The binder covered a largely helical surface of ribonuclease VapC from Actinomycetota, where a hydrophobic patch is bordered by several arginines and a lysine. All structures and outcomes described here were computed, and none was measured.

Target sequence: MIRYLVDSSLWIPILRGDADVKQRLSMLANAPASFVTCGPVQAELAAGRNERNSRAIDAIVRGLPSLALPSADSFIHAGELFAQARAARTPVRGIMDCLTALIAGAHRDVILIHRDKDFDSLGALHDFGAESWR

Starting binder: MVIIIKGGFIYVRLGGLILELDEEEYKEFLKIKKEVSKSGSSEEREERISQRVIMYLILYFNPPP

Backbone model:
């Protein structure tokens, strides 16, 4: 069974009313699929929580199963991955995407779905299942 | 999954979350519960129902201007 890890780059447009992303995710939700989150995605969404979106944010960050970091060293590995992306001349904007990629790569049945070019860059450096919705 | 009706409101516990449902959302919850496959363990079925309800609530969100 595939578990879809939905990145904040898809959640945020959905919460802003992007009909295309909502429709595409709705099609997956009606198929035999499973949806998960993780700490970095939860943190990014919680940071954008306000009066208008609080119910939807809470449903995602508190309602979906959350994938754990592979180990205590994952924070060091995320920093190393960030530096590798810079050295490869494909710098990423932050360490949160590196943590997300590491979490996704720790689970063979997980596909990260996203609309963020940083995950394309990280895909050259770390092995994780990903599907770009760009 | 626990359903509580209090003061004209319907509440559902989904994992670590308690949600207040309006009447239309509760009808959709009942529809999902009826539609979800009975295969696998009762725990697996409850998880599938929870996922469907949560995804419905997220995808039905329409932010005001």
């Amino acid at each position: 069974m595939i578990r879809y890890l939905v990145d904040s780059s898809l959640w945020i447009p959905i919460l802003r009313g992007d009909a295309d992303v909502k429709q595409r995710l709705s099609m997956l939700a009606n198929a035999p699929a499973s949806f998960v989150t993780c700490g970095p995605v939860q943190a990014e969404l919680a940071a954008g929580r306000n009066e208008r979106n609080s119910r939807a944010i809470d449903a995602i960050v508190r309602g979906l199963p959350s994938l754990a970091l592979p180990s205590a060293d994952s924070f060091i590995h995320a920093g190393e991955l960030f530096a590798q992306a810079r050295a490869a001349r494909t710098p990423v904007r932050g360490i949160m995407d590196c943590l997300t990629a590491l979490i996704a790569g720790a689970h063979r049945d997980v596909i990260l779905i996203h609309r963020d070019k940083d995950f394309d860059s990280l895909g050259a450096l770390h092995d994780f299942g990903a599907e770009s919705w760009r | 999954m626990v359903i509580i009706i209090k003061g004209g409101f319907i509440y559902v516990r989904l994992g670590g979350l308690i949600l207040e449902l309006d009447e239309e959302e509760y009808k959709e919850f009942l529809k999902i519960k009826k539609e979800v496959s009975k295969s696998g363990s009762s725990e697996e079925r409850e998880e599938r129902i929870s996922q469907r309800v949560i995804m419905y609530l997220i995808l039905y969100f329409n932010p005001p201007p």

At the start, the binder's second helix laid Ile54, Met55, Ile58 and Leu59 across a patch that included target Trp11, Leu25, Phe35 and Leu64. At the rim, binder Glu25 formed a salt bridge with target Arg55. Every mutation below was made in the binder.

## Design 1: Q51I

Q51I came out ahead of the starting binder in the prediction and became the working design. In the second helix, Gln51 had rested against target Phe35 and hydrogen-bonded to its backbone. Isoleucine gave up that bond but kept the ring contact and reached target Leu64 and Pro65. Covering these nonpolar side chains was probably worth more than the hydrogen bond.

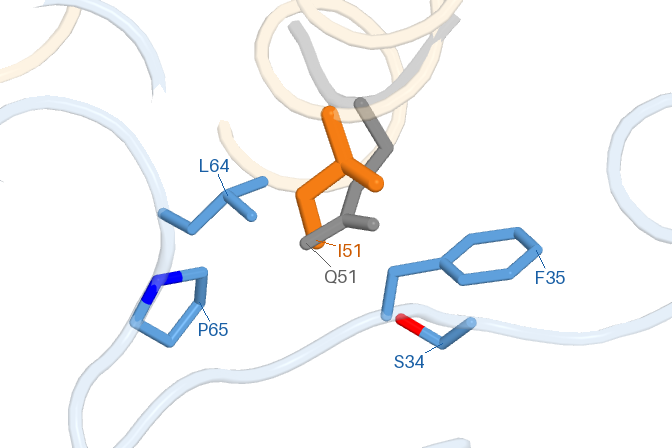
Q51I beside target Ser34, Phe35, Leu64 and Pro65, with the old side chain gray, the new one orange and target residues blue. Dashes in these pictures mark polar contacts in a single prediction; only those that persist from model to model count as bonds in the text.

## Design 2: M55Y

M55Y ranked far lower than the working design. Met55 had nestled among target Trp11, Leu25 and Phe35, whereas tyrosine left the binder without a reliable pose. A rigid ring with a polar tip may have been hard to accommodate in this greasy pocket.

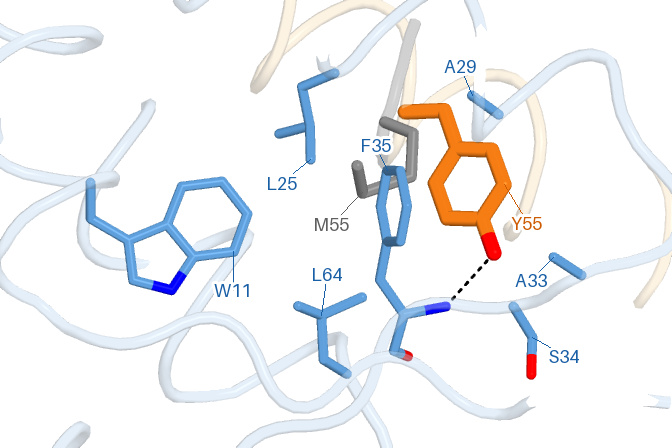
M55Y with nearby target residues, including Trp11, Leu25 and Phe35.

## Design 3: M55F

M55F was a poorer predicted binder. Phenylalanine kept methionine's partners and added target Ala29, but binder Leu59 lost touch with target Leu25. Even without a hydroxyl, a ring seemed to fit less well than the flexible methionine.

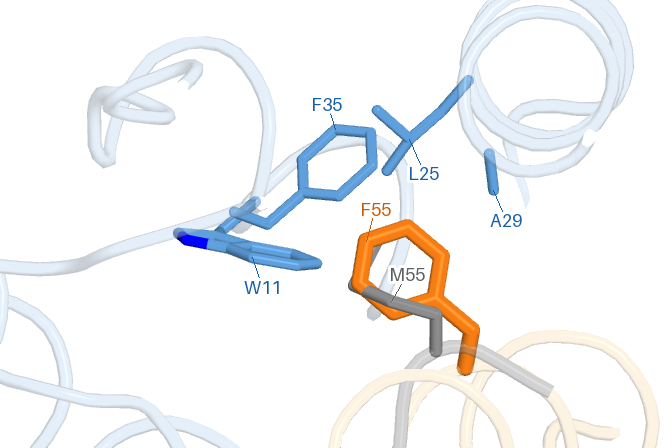
M55F among target Trp11, Leu25, Ala29 and Phe35.

## Design 4: L57F

L57F ranked about level with the working design, which was retained. Leu57, in the second helix, had only grazed target Arg55, while phenylalanine lay against both Arg55 and Ala59. Extra contact at this edge brought no evident benefit.

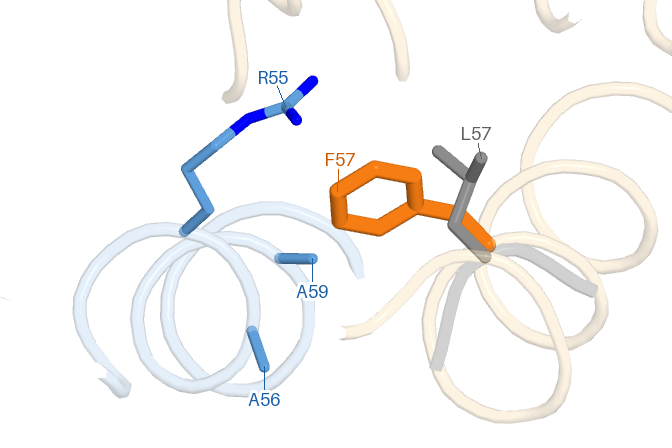
L57F near target Arg55, Ala56 and Ala59.

## Design 5: E25D/P63E

E25D/P63E came out behind in the prediction. In the first helix, the shorter aspartate lost Glu25's salt bridge to target Arg55, and binder Glu20 lost its backbone hydrogen bond to the same arginine. Binder loop position 63 had no stable contact before or after. The weakened hold on Arg55 was a plausible cause, though the mutations were not separated.

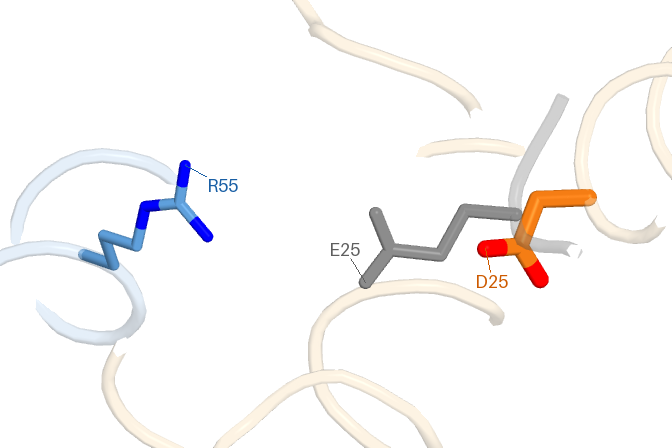
E25D and target Arg55.

## Design 6: L57F/P65Q

L57F/P65Q left the ranking essentially unchanged and was not kept. Phe57 again met target Arg55 and Ala59. At the binder's C-terminus, glutamine leaned on target Arg52, which proline had only brushed. Again, more peripheral contact made no clear difference.

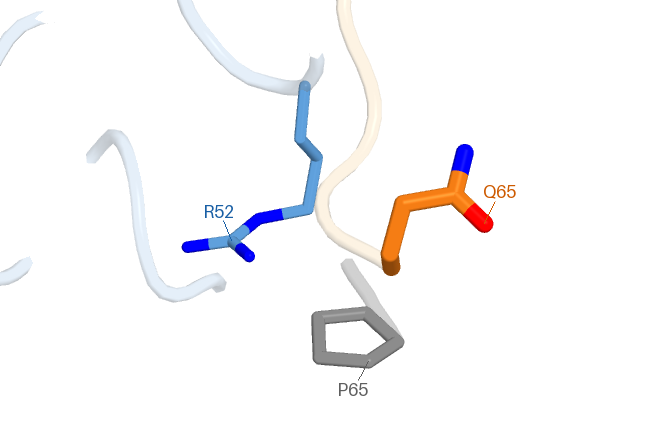
P65Q next to target Arg52.

## Design 7: G16R/R52K

G16R/R52K was a better predicted binder and became the working design. Binder loop position 16 made no lasting target contact as either glycine or arginine. In the second helix, Lys52 only skimmed target Ala29, as arginine had. The contacts did not explain the gain, and neither mutation could be credited alone.

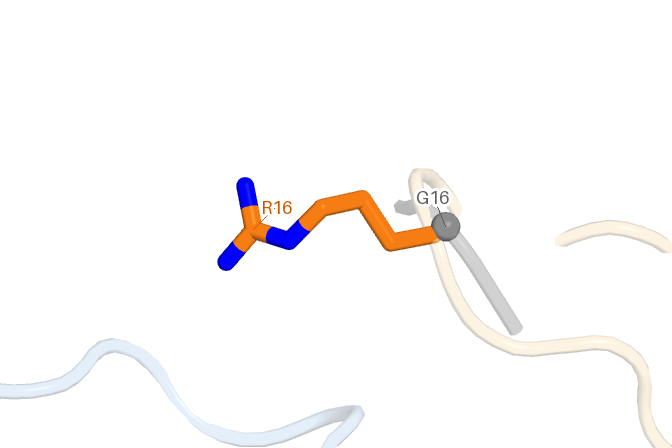
G16R, with no target residue close enough to be drawn.

## Design 8: M55V/L57E

With M55V/L57E, the design fell far behind in the prediction. Valine kept target Phe35 but no longer reached Trp11 or Leu25, while Glu57 gained a salt bridge to target Arg55. An underfilled pocket may have cost more than the new charge pair could repay, although neither change was tried alone.

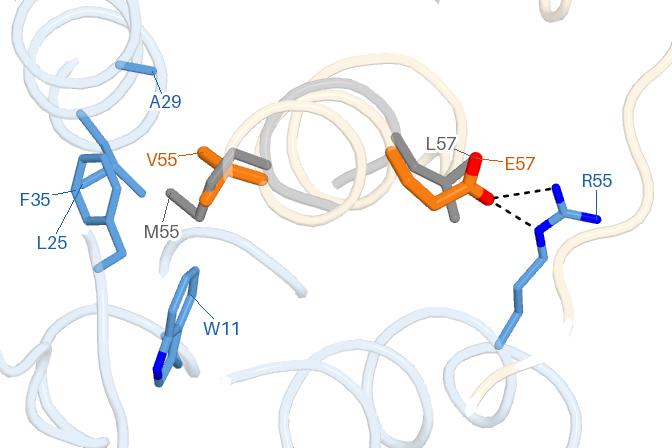
M55V/L57E with target Trp11, Leu25, Ala29, Phe35 and Arg55.

## Design 9: E25I/I51V

E25I/I51V ranked lower. Val51 retained isoleucine's contacts with target Phe35, Leu64 and Pro65. Uncharged Ile25 could not form the salt bridge to target Arg55, and the backbone bond from binder Glu20 vanished too. This again suggested that the hold on Arg55 mattered, though the smaller valine may have contributed.

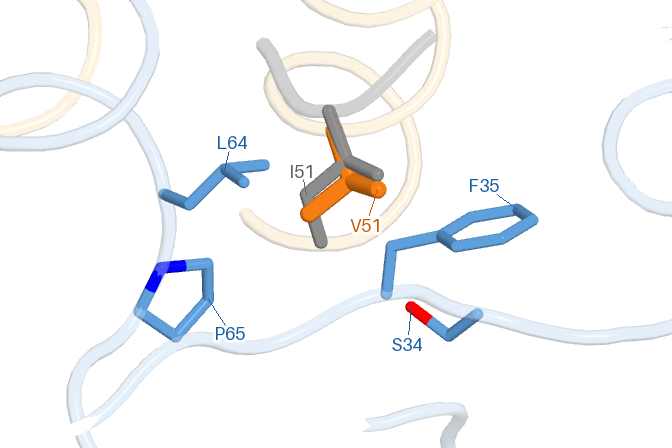
I51V beside target Ser34, Phe35, Leu64 and Pro65.

## Design 10: K52I/I54Y

K52I/I54Y was a much poorer predicted binder, and no dependable pose emerged. Lys52 had hardly met the target, but Ile54 had sat against target Ala59, Gly63 and Leu64. Such small residues let a helix approach closely, so crowding by tyrosine was a reasonable, if unconfirmed, explanation.

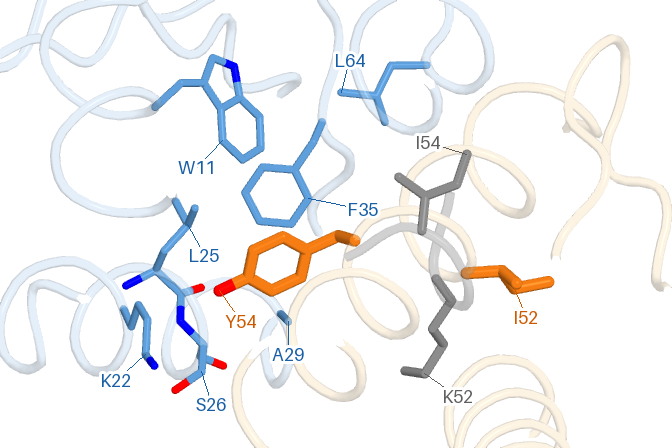
K52I/I54Y with surrounding target residues, including Leu25, Ala29, Phe35 and Leu64.

## Design 11: L19M/I51R

L19M/I51R ranked far lower. In the third strand, Met19 rested on target Arg55, where leucine had only brushed Ala59. Arg51 touched target Ser34 in place of Phe35, Leu64 and Pro65, and binder Met55 lost target Trp11. Putting a charge at this hydrophobic site was the likelier problem, though it was not tested alone.

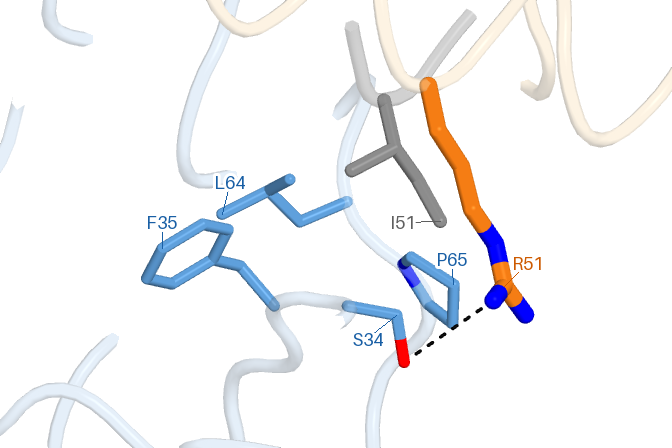
I51R near target Ser34, Phe35, Leu64 and Pro65.

## Design 12: G40F

G40F came out behind in the prediction. Neither side chain engaged the target steadily from this binder loop, so contacts offered no explanation. The loop may have needed glycine's backbone freedom.

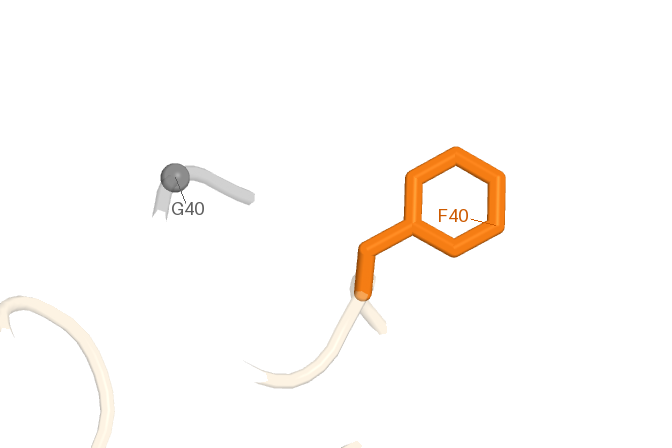
G40F, with the old binder laid onto the new pose and no target residue close enough to be drawn.

## Design 13: E25Q/M55L

E25Q/M55L dropped far down the ranking. Neutral Gln25 lost the salt bridge to target Arg55. Leu55 only grazed target Trp11 and Leu25 and missed Phe35, suggesting that a branched side chain could not match methionine's reach. Either loss, or both, could have been responsible.

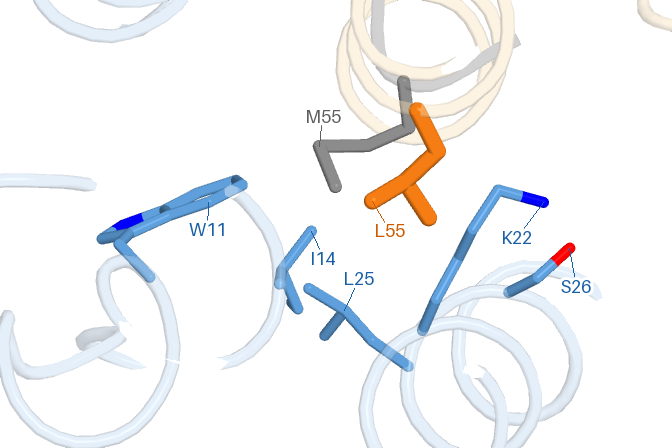
M55L, with the old binder laid onto the new pose, near target Trp11, Ile14, Lys22, Leu25 and Ser26.

## Design 14: P65N

P65N came out roughly even in the prediction and was not carried forward. The binder's terminal proline had touched target Arg16, while asparagine found no steady partner. That contact appeared dispensable.

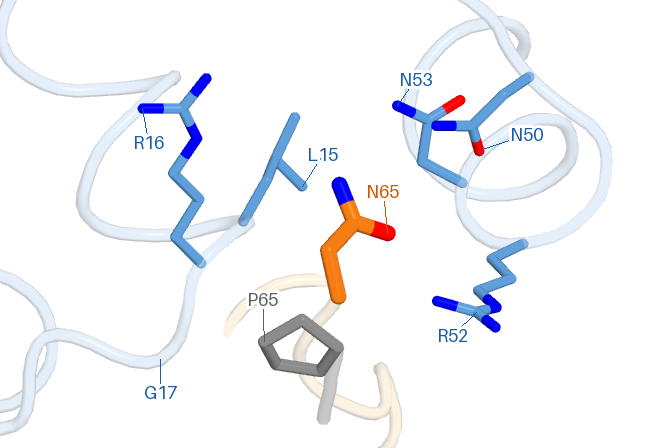
P65N with nearby target residues, including Arg16, Arg52 and Asn53.

## Design 15: L57I

L57I made no real difference to the ranking, so leucine stayed. Isoleucine, like leucine, made only glancing contact with target Arg55. The position seemed indifferent to which of the tested hydrophobic residues it held.

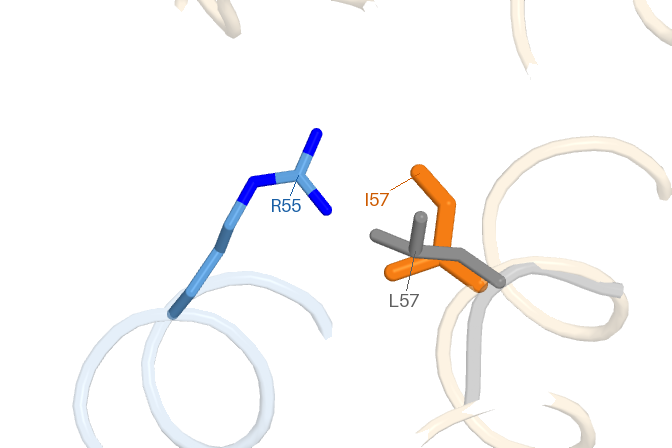
L57I beside target Arg55.

## Design 16: K52A/L59I

K52A/L59I was a poorer predicted binder. Ala52 lost lysine's faint contact with target Ala29. Ile59 kept target Leu25 and Ser26, but met Lys22 through a backbone hydrogen bond instead of leucine's packing. Isoleucine's earlier branch point may have suited the helix or the site less well, though the effect of Ala52 could not be excluded.

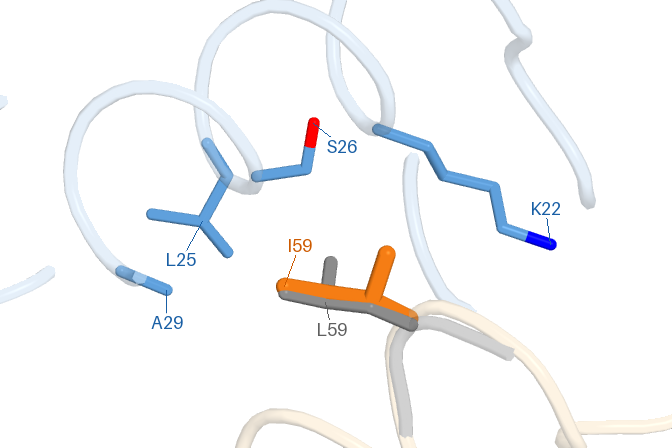
L59I with target Lys22, Leu25, Ser26 and Ala29.

## Design 17: L17V

L17V ranked higher and became the working design. In the third strand, Leu17 had touched target Ala59 and Gly63, whereas valine lay against Asp58 and Arg62. Binder Arg16 now rested against target Arg62 and formed a backbone-to-backbone hydrogen bond with it, despite their like charges, and binder Leu19 settled onto target Ala59. The smaller, strand-favoring valine may have seated this edge better. The backbone bond had also appeared in lower-ranked designs, so it was unlikely to be the whole explanation.

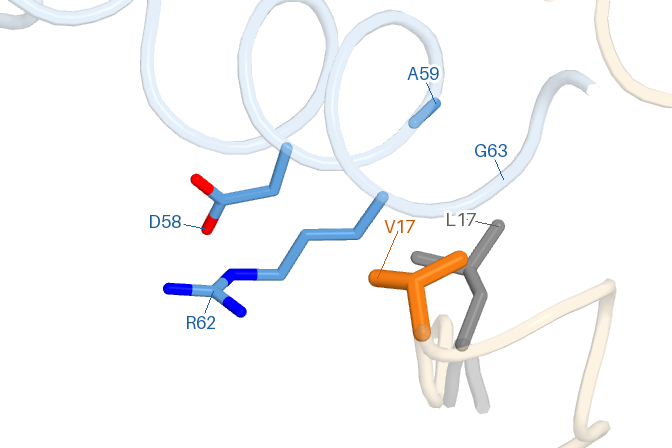
L17V near target Asp58, Ala59, Arg62 and Gly63.

## What the predictions favored

The best design overall carried G16R/L17V/Q51I/R52K. It ranked far higher than the starting binder, and its interface was predicted with confidence.

Final binder: MVIIIKGGFIYVRLGRVILELDEEEYKEFLKIKKEVSKSGSSEEREERISIKVIMYLILYFNPPP

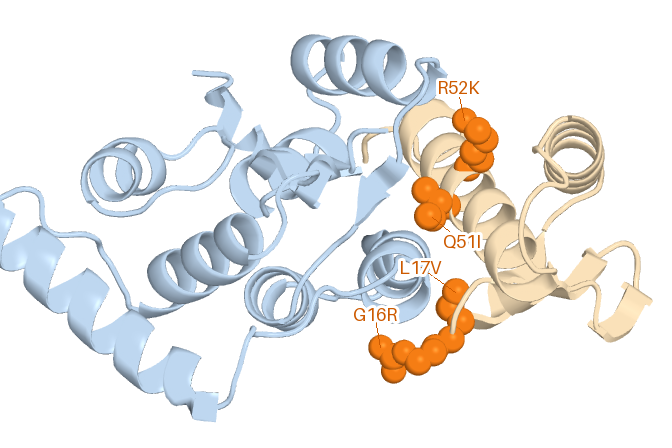
The final complex, with the target pale blue, the binder pale orange and side chains that differ from the start as orange spheres.

The predictions favored a well-fitted hydrophobic face on the binder's second helix. Isoleucine at position 51 covered target Phe35, Leu64 and Pro65, and methionine at 55 suited the Trp11, Leu25 and Phe35 pocket better than any replacement tried. Binder Ile54 and Leu59 flanked the pocket, along with Ile58, which was never varied.

At the rim, the predictions favored a compact valine at binder position 17, against target Asp58 and Arg62, and a glutamate at 25 to reach target Arg55, though the glutamate was only replaced alongside other mutations. The binder's Arg16 and Lys52 helped as a pair for reasons that remained unclear, while added contact from its positions 57 and 65 gained nothing evident.

The binder changes to avoid, by these predictions, were aromatic rings at position 55 and phenylalanine in place of Gly40. Paired mutations also argued, less directly, against branched side chains at 55, tyrosine at 54, arginine at 51 and loss of the salt bridge from Glu25.